# Mutations in a helical minibinder against molybdopterin synthase catalytic subunit 1

The binder covers a surface of molybdopterin synthase catalytic subunit 1 formed by two strands, the end of a helix and neighbouring loops. Each strand presents a tryptophan, one also carries a glutamate, and the loops supply two histidines.

Target sequence: MTDPVTELDSEPTVVLSDIREEPLSVDEVLALVQHPRCGGIALFVGVVRDHDHGAPVSALDYSAHPSVAQELQRVCREVADRHDVARLAAVHRVGHLEIGDRAVVAAVSAPHRGEAFEACRDLIDTLKSTVPIWKHQLFSDGSDEWVGLP

Starting binder, 93 residues: LEEELREAKKEVGEGFREYSEVAEEGEKKGMSTELTDELFAYWWRMLHAMMRLRDALDRGDYRAAREAYREFREAHENYLKQLAKVRAELASQ

Here is the predicted structure of the unmutated complex.
């Protein structure tokens, strides 16, 4: 017990790491990361766009390897441990999504905005490169393409 | 390198379909997922190398594009070797 008034006094908590087929709630994620010692919350919401690399997209399916929940939790834990943050949450949707649907919601709370932004960016970058989630895009011309996370 | 990107896209799609078929068959036969998880890992490397190739070509970085394509070819070779192992195991079930 050394410094309870200036910064965080406990290990960071991953308050949510989940893979869901149902629509994602931004309010749920924001509520879970709130912390009395944190004045900064960074939020990232990934949404399905109507185009990819200039080509119109009509719909997409997000798929995940069976290890996805384990890998998402590992990534969230690793990111949380390497930053000065209090609470971290990430949830990714799988299945069929329409344009405008939320594919991922992630948030991080920290004492100040700088730490929150740094950790949230790191979380999204690491998730995109390591968590086995991918999409199968259907283009308006009837063609299709397999891509990893954007 | 545009032709190589088109090839890579086709091989990623074909690879996923082949992976899906053998993973489903292994599940039906009660086979351990160890071999098919390794096959997925090589497919995953193929996917990401293809994306790096596409991104490099989009920005005109042909050195990065050549490196990404080399990585893709290596992953695809390993994918094919692992696919052969999976198919041999399925045949033994």
């Amino acid at each position: 017990m050394t410094d309870p008034v200036t910064e965080l006094d406990s290990e960071p908590t991953v308050v949510l790491s989940d893979i869901r087929e149902e629509p994602l709630s931004v309010d749920e994620v924001l509520a879970l990361v709130q912390h009395p010692r944190c004045g900064g919350i960074a939020l990232f919401v990934g949404v399905v766009r109507d185009h990819d690399h200039g080509a119109p997209v009509s719909a997409l399916d997000y798929s995940a390897h069976p290890s996805v929940a384990q890998e998402l939790q590992r990534v969230c834990r690793e990111v949380a441990d390497r930053h000065d943050v209090a609470r971290l949450a990430a949830v990714h949707r799988v299945g069929h999504l329409e344009i405008g649907d939320r594919a991922v919601v992630a948030a991080v709370s920290a004492p100040h905005r700088g730490e929150a932004f740094e950790a949230c960016r790191d979380l999204i970058d690491t998730l995109k490169s390591t968590v086995p989630i991918w999409k199968h895009q259907l283009f308006s011309d009837g063609s299709d393409e397999w891509v990893g996370l954007p | 390198l545009e032709e190589e990107l088109r090839e890579a896209k086709k091989e990623v799609g074909e690879g996923f379909r082949e992976y899906s078929e053998v993973a489903e068959e292994g599940e039906k036969k009660g086979m351990s997922t160890e071999l098919t998880d390794e096959l997925f890992a090589y497919w995953w490397r193929m996917l990401h190398a293809m994306m790096r190739l596409r991104d490099a070509l989009d920005r005109g970085d042909y050195r990065a594009a050549r490196e990404a394509y080399r990585e893709f070819r290596e992953a695809h070779e390993n994918y094919l070797k692992q696919l052969a192992k999976v198919r041999a195991e399925l045949a033994s079930q």

The binder's second helix makes most of the contacts, assisted by its first. All structures and outcomes here are computed predictions, not measurements. Each mutant is made from and compared with the template, the best design so far. Numbered residues belong to the binder unless assigned to the target.

## Lys17, Leu37 and Tyr43

This mutant has lysine in place of Arg17, leucine in place of Asp37 and tyrosine in place of Trp43. Arg17 has no stable contact, Asp37 hydrogen-bonds to target His65, and Trp43 rests against target Trp134. The result is likely a far poorer binder than the template. No reliable complex emerges. Losing the hydrogen bond or shrinking the aromatic ring could be responsible.

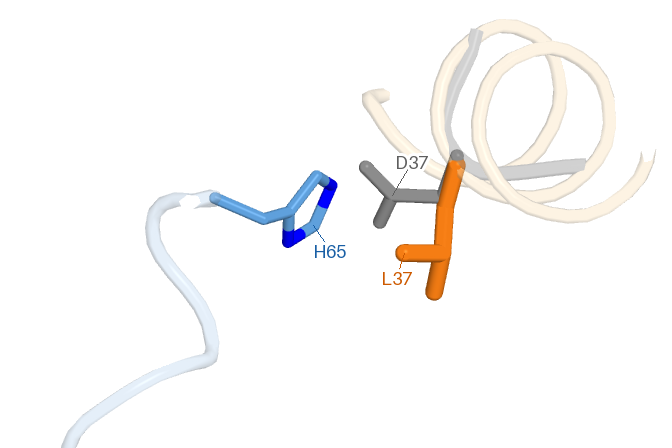
Leucine (orange) in place of Asp37 (gray), overlaid on the template's pose beside target His65 (blue). The close-ups each come from a single predicted structure, whose polar contacts are dashed; the text counts only contacts that most of the models share.

## Leu9 and Asp40

Leucine in place of Lys9 accompanies aspartate in place of Phe40. Lys9 forms a salt bridge with target Glu145, while Phe40 lies against target His65, Pro132 and Trp134. Against the template, the pair is predicted to give a much poorer binder. Its placement is uncertain. Leucine cannot form a salt bridge, and a carboxylate is probably costly to bury against these rings.

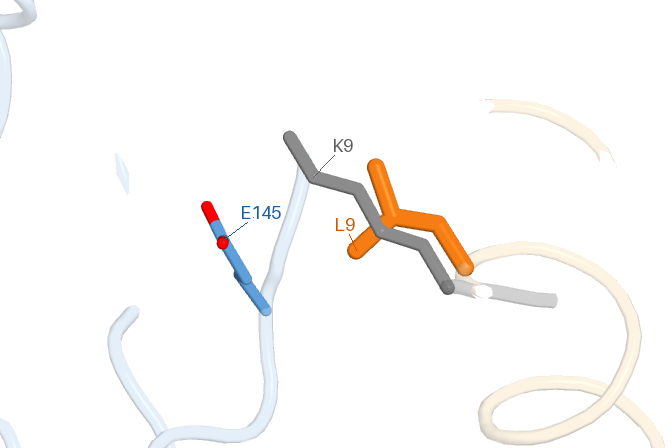
Leucine in place of Lys9, overlaid on the template's pose beside target Glu145.

## Phe19 and Gln37

Phenylalanine stands in place of Tyr19, which grazes target His65, and glutamine in place of Asp37, which hydrogen-bonds to it. The mutations weaken predicted binding. With no dependable pose, a disturbed hydrogen bond is only a possible explanation.

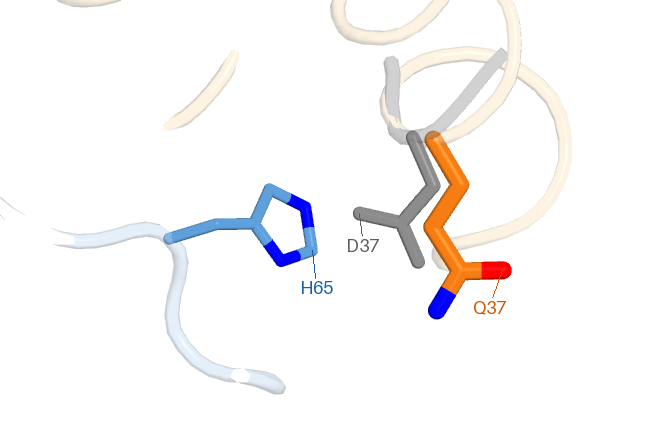
Glutamine in place of Asp37, with target His65.

## Glu37 and Tyr40

Glutamate in place of Asp37 and tyrosine in place of Phe40 alter two partners of target His65, the latter also touching target Pro132 and Trp134. They are predicted to render the binder far less potent at binding. The complex is not confidently modelled. Both mutations are conservative but add bulk, so space here may be limited.

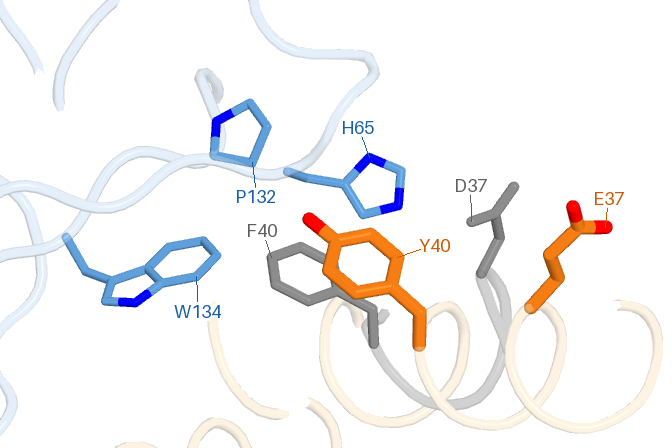
Tyrosine in place of Phe40 and glutamate in place of Asp37, with target His65, Pro132 and Trp134.

## Asp51

Aspartate in place of Met51 changes a second-helix residue that lies against target Val147 and Gly148. The model suggests that this leaves affinity higher than before. Asp51 hydrogen-bonds to the backbone of target Gly148. Arg17 gains a salt bridge with target Asp144, and both Arg17 and Trp43 reach target Trp146. Glycine leaves its backbone accessible, which plausibly suits a short hydrogen-bond acceptor. This mutant becomes the template.

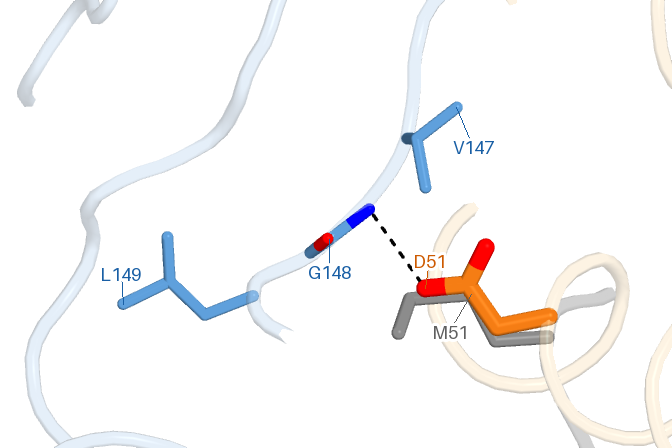
Aspartate in place of Met51, with target Val147, Gly148 and Leu149.

## Ala47, Glu54 and Gly55

Here alanine in place of Leu47, glutamate in place of Arg54 and glycine in place of Asp55 are examined. Leu47 contacts target Trp134, Trp146, Val147 and Gly148. Arg54 pairs with target Glu145 and touches target His53, which Asp55 skims. Predicted binding is greatly diminished.

Ala47 retains only target Trp146, Glu54 hydrogen-bonds to target His53, and Gly55 has no lasting contact. The salt bridges from positions 9, 17 and 54 disappear, although Trp44 and His48 gain contacts. Reduced hydrophobic packing and charge reversal near target Glu145 are both plausible causes.

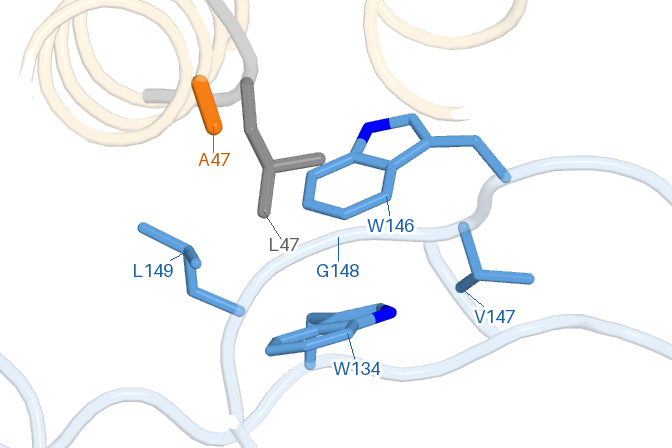
Alanine in place of Leu47, with target Trp134, Trp146, Val147, Gly148 and Leu149.

## Gly19 and Pro55

Glycine in place of Tyr19 and proline in place of Asp55 change residues that only brush target His65 and His53, respectively. This is likely a poorer binder than the template. Neither new residue holds a contact. Asp37 and Trp44 gain interactions, while Lys9 and Arg17 lose some. Glycine and proline both tend to destabilize helices, which may explain the shift.

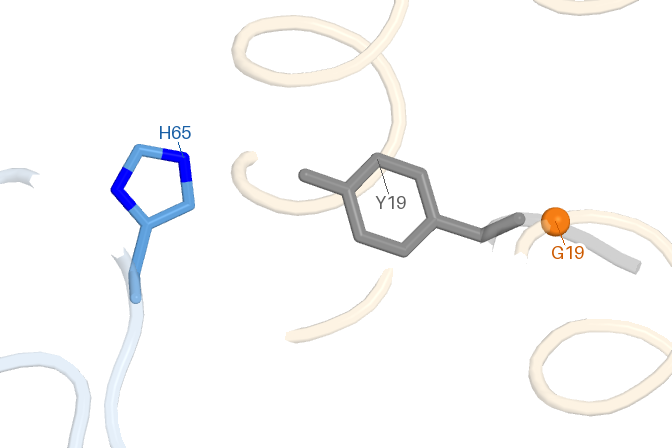
Glycine in place of Tyr19, with target His65.

## Gln40, Lys50 and Glu88

This mutant carries glutamine in place of Phe40, lysine in place of Met50 and glutamate in place of Ala88. Phe40 meets target His65, Pro132 and Trp134, Met50 scarcely reaches target Trp146 and Val147, and third-helix Ala88 has no stable contact. Against the template, the combination is predicted to give a far better binder.

Gln40 keeps target His65 and Trp134, and Glu88 stays off the interface. Lys50 forms a salt bridge with target Glu145 and a hydrogen bond to the backbone of target Trp146. Asp37, Ala41 and Trp44 gain contacts as Phe16 and Arg17 lose some. The lysine's polar interactions offer an attractive explanation, but its effect is not isolated. All three mutations enter the template.

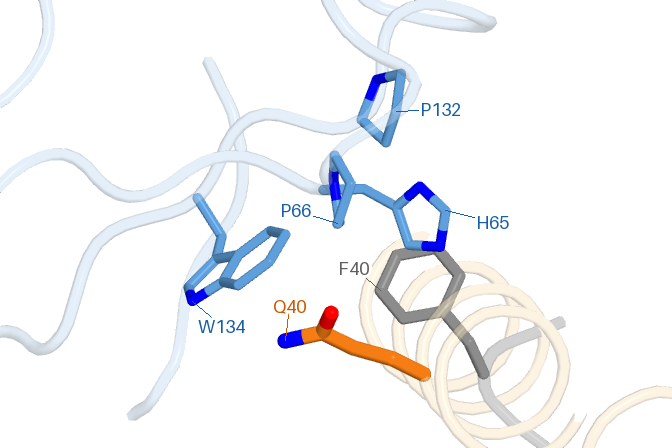
Glutamine in place of Phe40, with target His65, Pro66, Pro132 and Trp134.

## Glu85

Glutamate in place of Lys85 reverses a third-helix charge that has no regular partner on the target. It leaves predicted binding essentially unchanged. Glu85 also finds no partner, which probably explains the tolerance. The template keeps lysine.

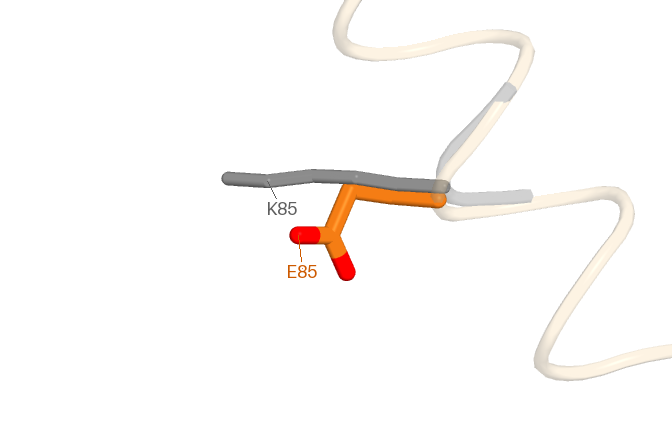
Glutamate in place of Lys85, with no target residue near enough to draw.

## Lys16 and Glu64

Lysine in place of Phe16 comes with glutamate in place of Ala64. First-helix Phe16 leans on target Trp146, whereas third-helix Ala64 is off the interface. The pair renders the modelled binder neither appreciably more nor less potent at binding. Lys16 maintains the tryptophan contact, perhaps through its long aliphatic stem, and Glu64 makes none. The template is retained.

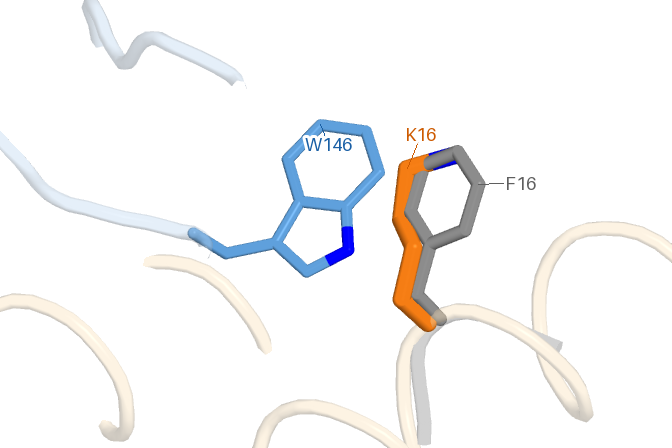
Lysine in place of Phe16, with target Trp146.

## Met47, Glu51 and Ser58

The mutations are methionine in place of Leu47, glutamate in place of Asp51 and serine in place of Asp58. Leu47 touches target Trp134, Trp146 and Val147, Asp51 bonds to the backbone of target Gly148, and Asp58 grazes target His53. The model suggests that they leave affinity lower than before.

Met47 exchanges target Trp134 for target Gly148, and Ser58 holds no contact. Glu51 meets target Val147 but loses the hydrogen bond, while remaining near the like charge of target Glu145. Its extra methylene may misplace the carboxylate, though altered packing at position 47 could also matter.

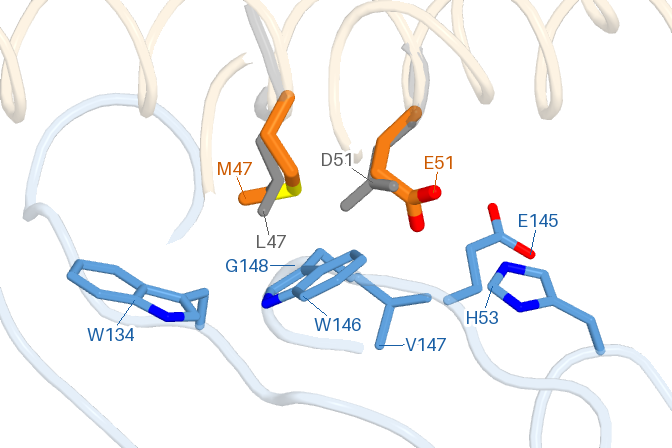
Methionine in place of Leu47 and glutamate in place of Asp51, with target His53, Trp134, Glu145, Trp146, Val147 and Gly148.

## Lys16 and Asp20

Here lysine in place of Phe16 is examined with aspartate in place of Ser20. Phe16 contacts target Trp146, while Ser20, one turn along, has no stable partner. Predicted binding is enhanced. Lys16 keeps the tryptophan contact, Asp20 makes none, and Trp44 loses a hydrogen bond to the backbone of target Ile133. These contacts do not explain the gain. The earlier neutral result with Lys16 suggests a role for Asp20, possibly through helix-stabilizing pairing with the lysine. Both mutations are carried forward.

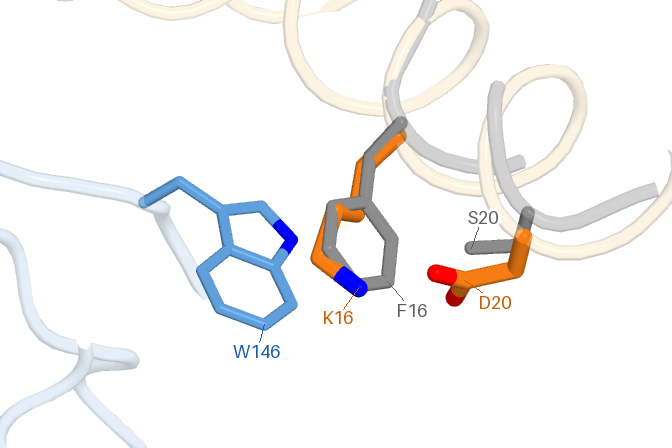
Lysine in place of Phe16 and aspartate in place of Ser20, with target Trp146.

## Met54

Methionine stands in place of Arg54, which forms a salt bridge with target Glu145. The mutant is likely a poorer binder than the template. Met54 settles against target His53, and Trp44, Asp51 and Asp58 gain contacts. These apparently cannot compensate for the missing positive charge, a reading consistent with the earlier Glu54 mutant.

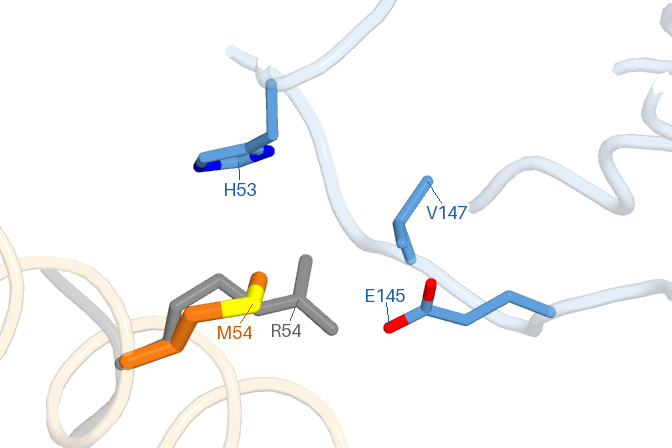
Methionine in place of Arg54, with target His53, Glu145 and Val147.

## Ala9 and Phe16

Alanine in place of Lys9 accompanies phenylalanine in place of Lys16. The lysines contact target Glu145 and Trp146, respectively. Against the template, the pair is predicted to give a poorer binder. Phe16 preserves the tryptophan contact, but Ala9 loses the salt bridge. That loss is a likely contributor, although the reversion at position 16 may share responsibility.

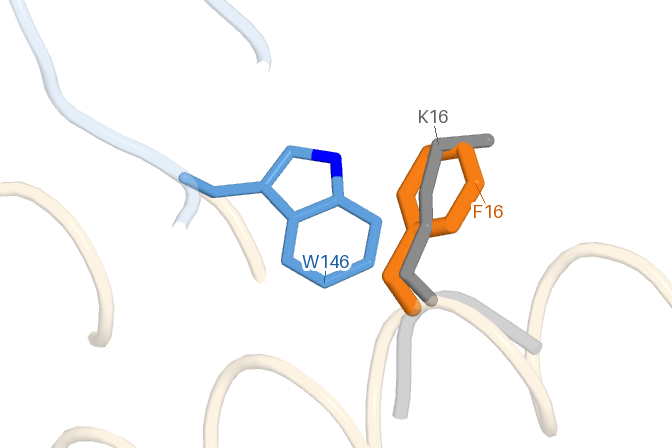
Phenylalanine in place of Lys16, with target Trp146.

## Asn40

Asparagine in place of Gln40 shortens a side chain touching target His65 and Trp134 by one methylene. It sharply weakens predicted binding. Asn40 reaches only target His65, which Ala41 no longer touches, while Lys16, Leu47 and Arg54 acquire contacts. Because the amide is conserved, the length needed to reach target Trp134 appears important.

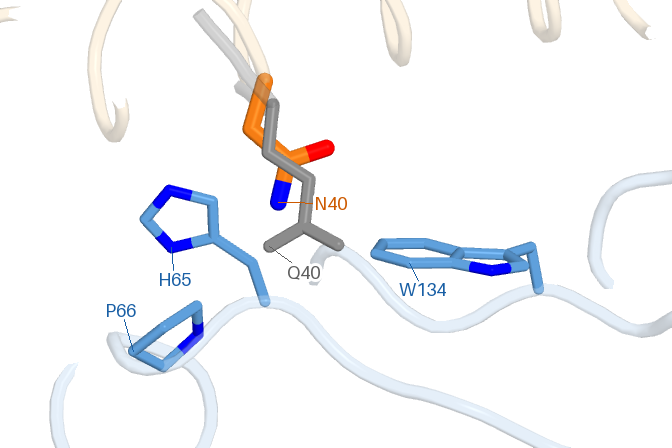
Asparagine in place of Gln40, with target His65, Pro66 and Trp134.

## Tyr44 and Met51

Tyrosine in place of Trp44 is combined with methionine in place of Asp51. Trp44 spans target Thr130, Val131, Pro132 and Trp134, and Asp51 bonds to the backbone of target Gly148. The mutations are expected to render the binder much less potent at binding. No trustworthy pose results. Methionine has already proved less favorable at position 51, and tyrosine may cover too little of the tryptophan's broad patch.

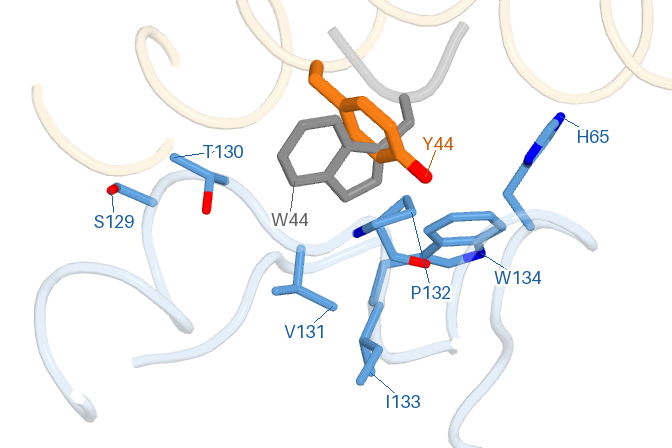
Tyrosine in place of Trp44, with target His65 and target residues Ser129 through Trp134.

## Leu16, Leu40 and Asn50

This mutant has leucine in place of both Lys16 and Gln40, and asparagine in place of Lys50. Lys16 touches target Trp146, Gln40 meets target His65 and Trp134, and Lys50 engages target Glu145 and the backbone of target Trp146. The model suggests that the mutations leave affinity far lower than before. Both leucines preserve their predecessors' contacts, whereas Asn50 loses both polar interactions and Ala41 leaves target His65. This points toward Lys50 without isolating it.

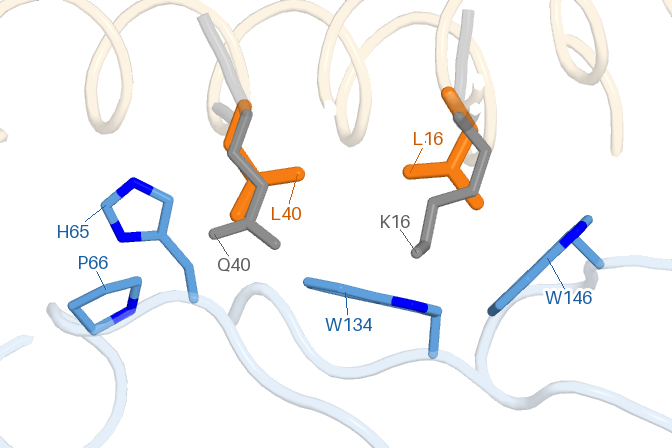
Leucine in place of both Gln40 and Lys16, with target His65, Pro66, Trp134 and Trp146.

## The final design and the target's preferences

The best design carries Lys16, Asp20, Gln40, Lys50, Asp51 and Glu88. It has a confidently modelled interface and is predicted to bind far better than the starting binder.

Final sequence: LEEELREAKKEVGEGKREYDEVAEEGEKKGMSTELTDELQAYWWRMLHAKDRLRDALDRGDYRAAREAYREFREAHENYLKQLAKVREELASQ

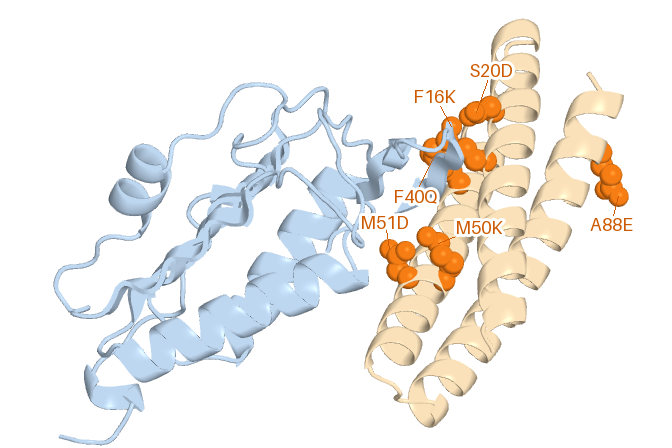
The final complex, with the target pale blue, the binder pale orange and side chains that differ from the start as orange spheres.

The predictions favor a helix that lays large hydrophobic side chains across the target's strands. Trp43 and Leu47 cover target Trp134 and Trp146, and Trp44 extends over target Thr130, Val131 and Pro132, although these three are varied only alongside other mutations. Position 40 favors glutamine, long enough to touch both target His65 and Trp134, with Asp37 and Ala41 also meeting the histidine.

Around this core, the predictions favor positive charges at positions 9, 50 and 54 facing target Glu145, and a short acceptor, aspartate, at position 51 for the backbone of target Gly148. Either lysine or phenylalanine at position 16 can contact target Trp146, with lysine alongside Asp20 faring best. The predictions argue most directly against shortening Gln40 or neutralizing Arg54. More tentatively, they disfavor replacing Asp37, shrinking the hydrophobic core, or introducing glycine and proline into the contacting helices.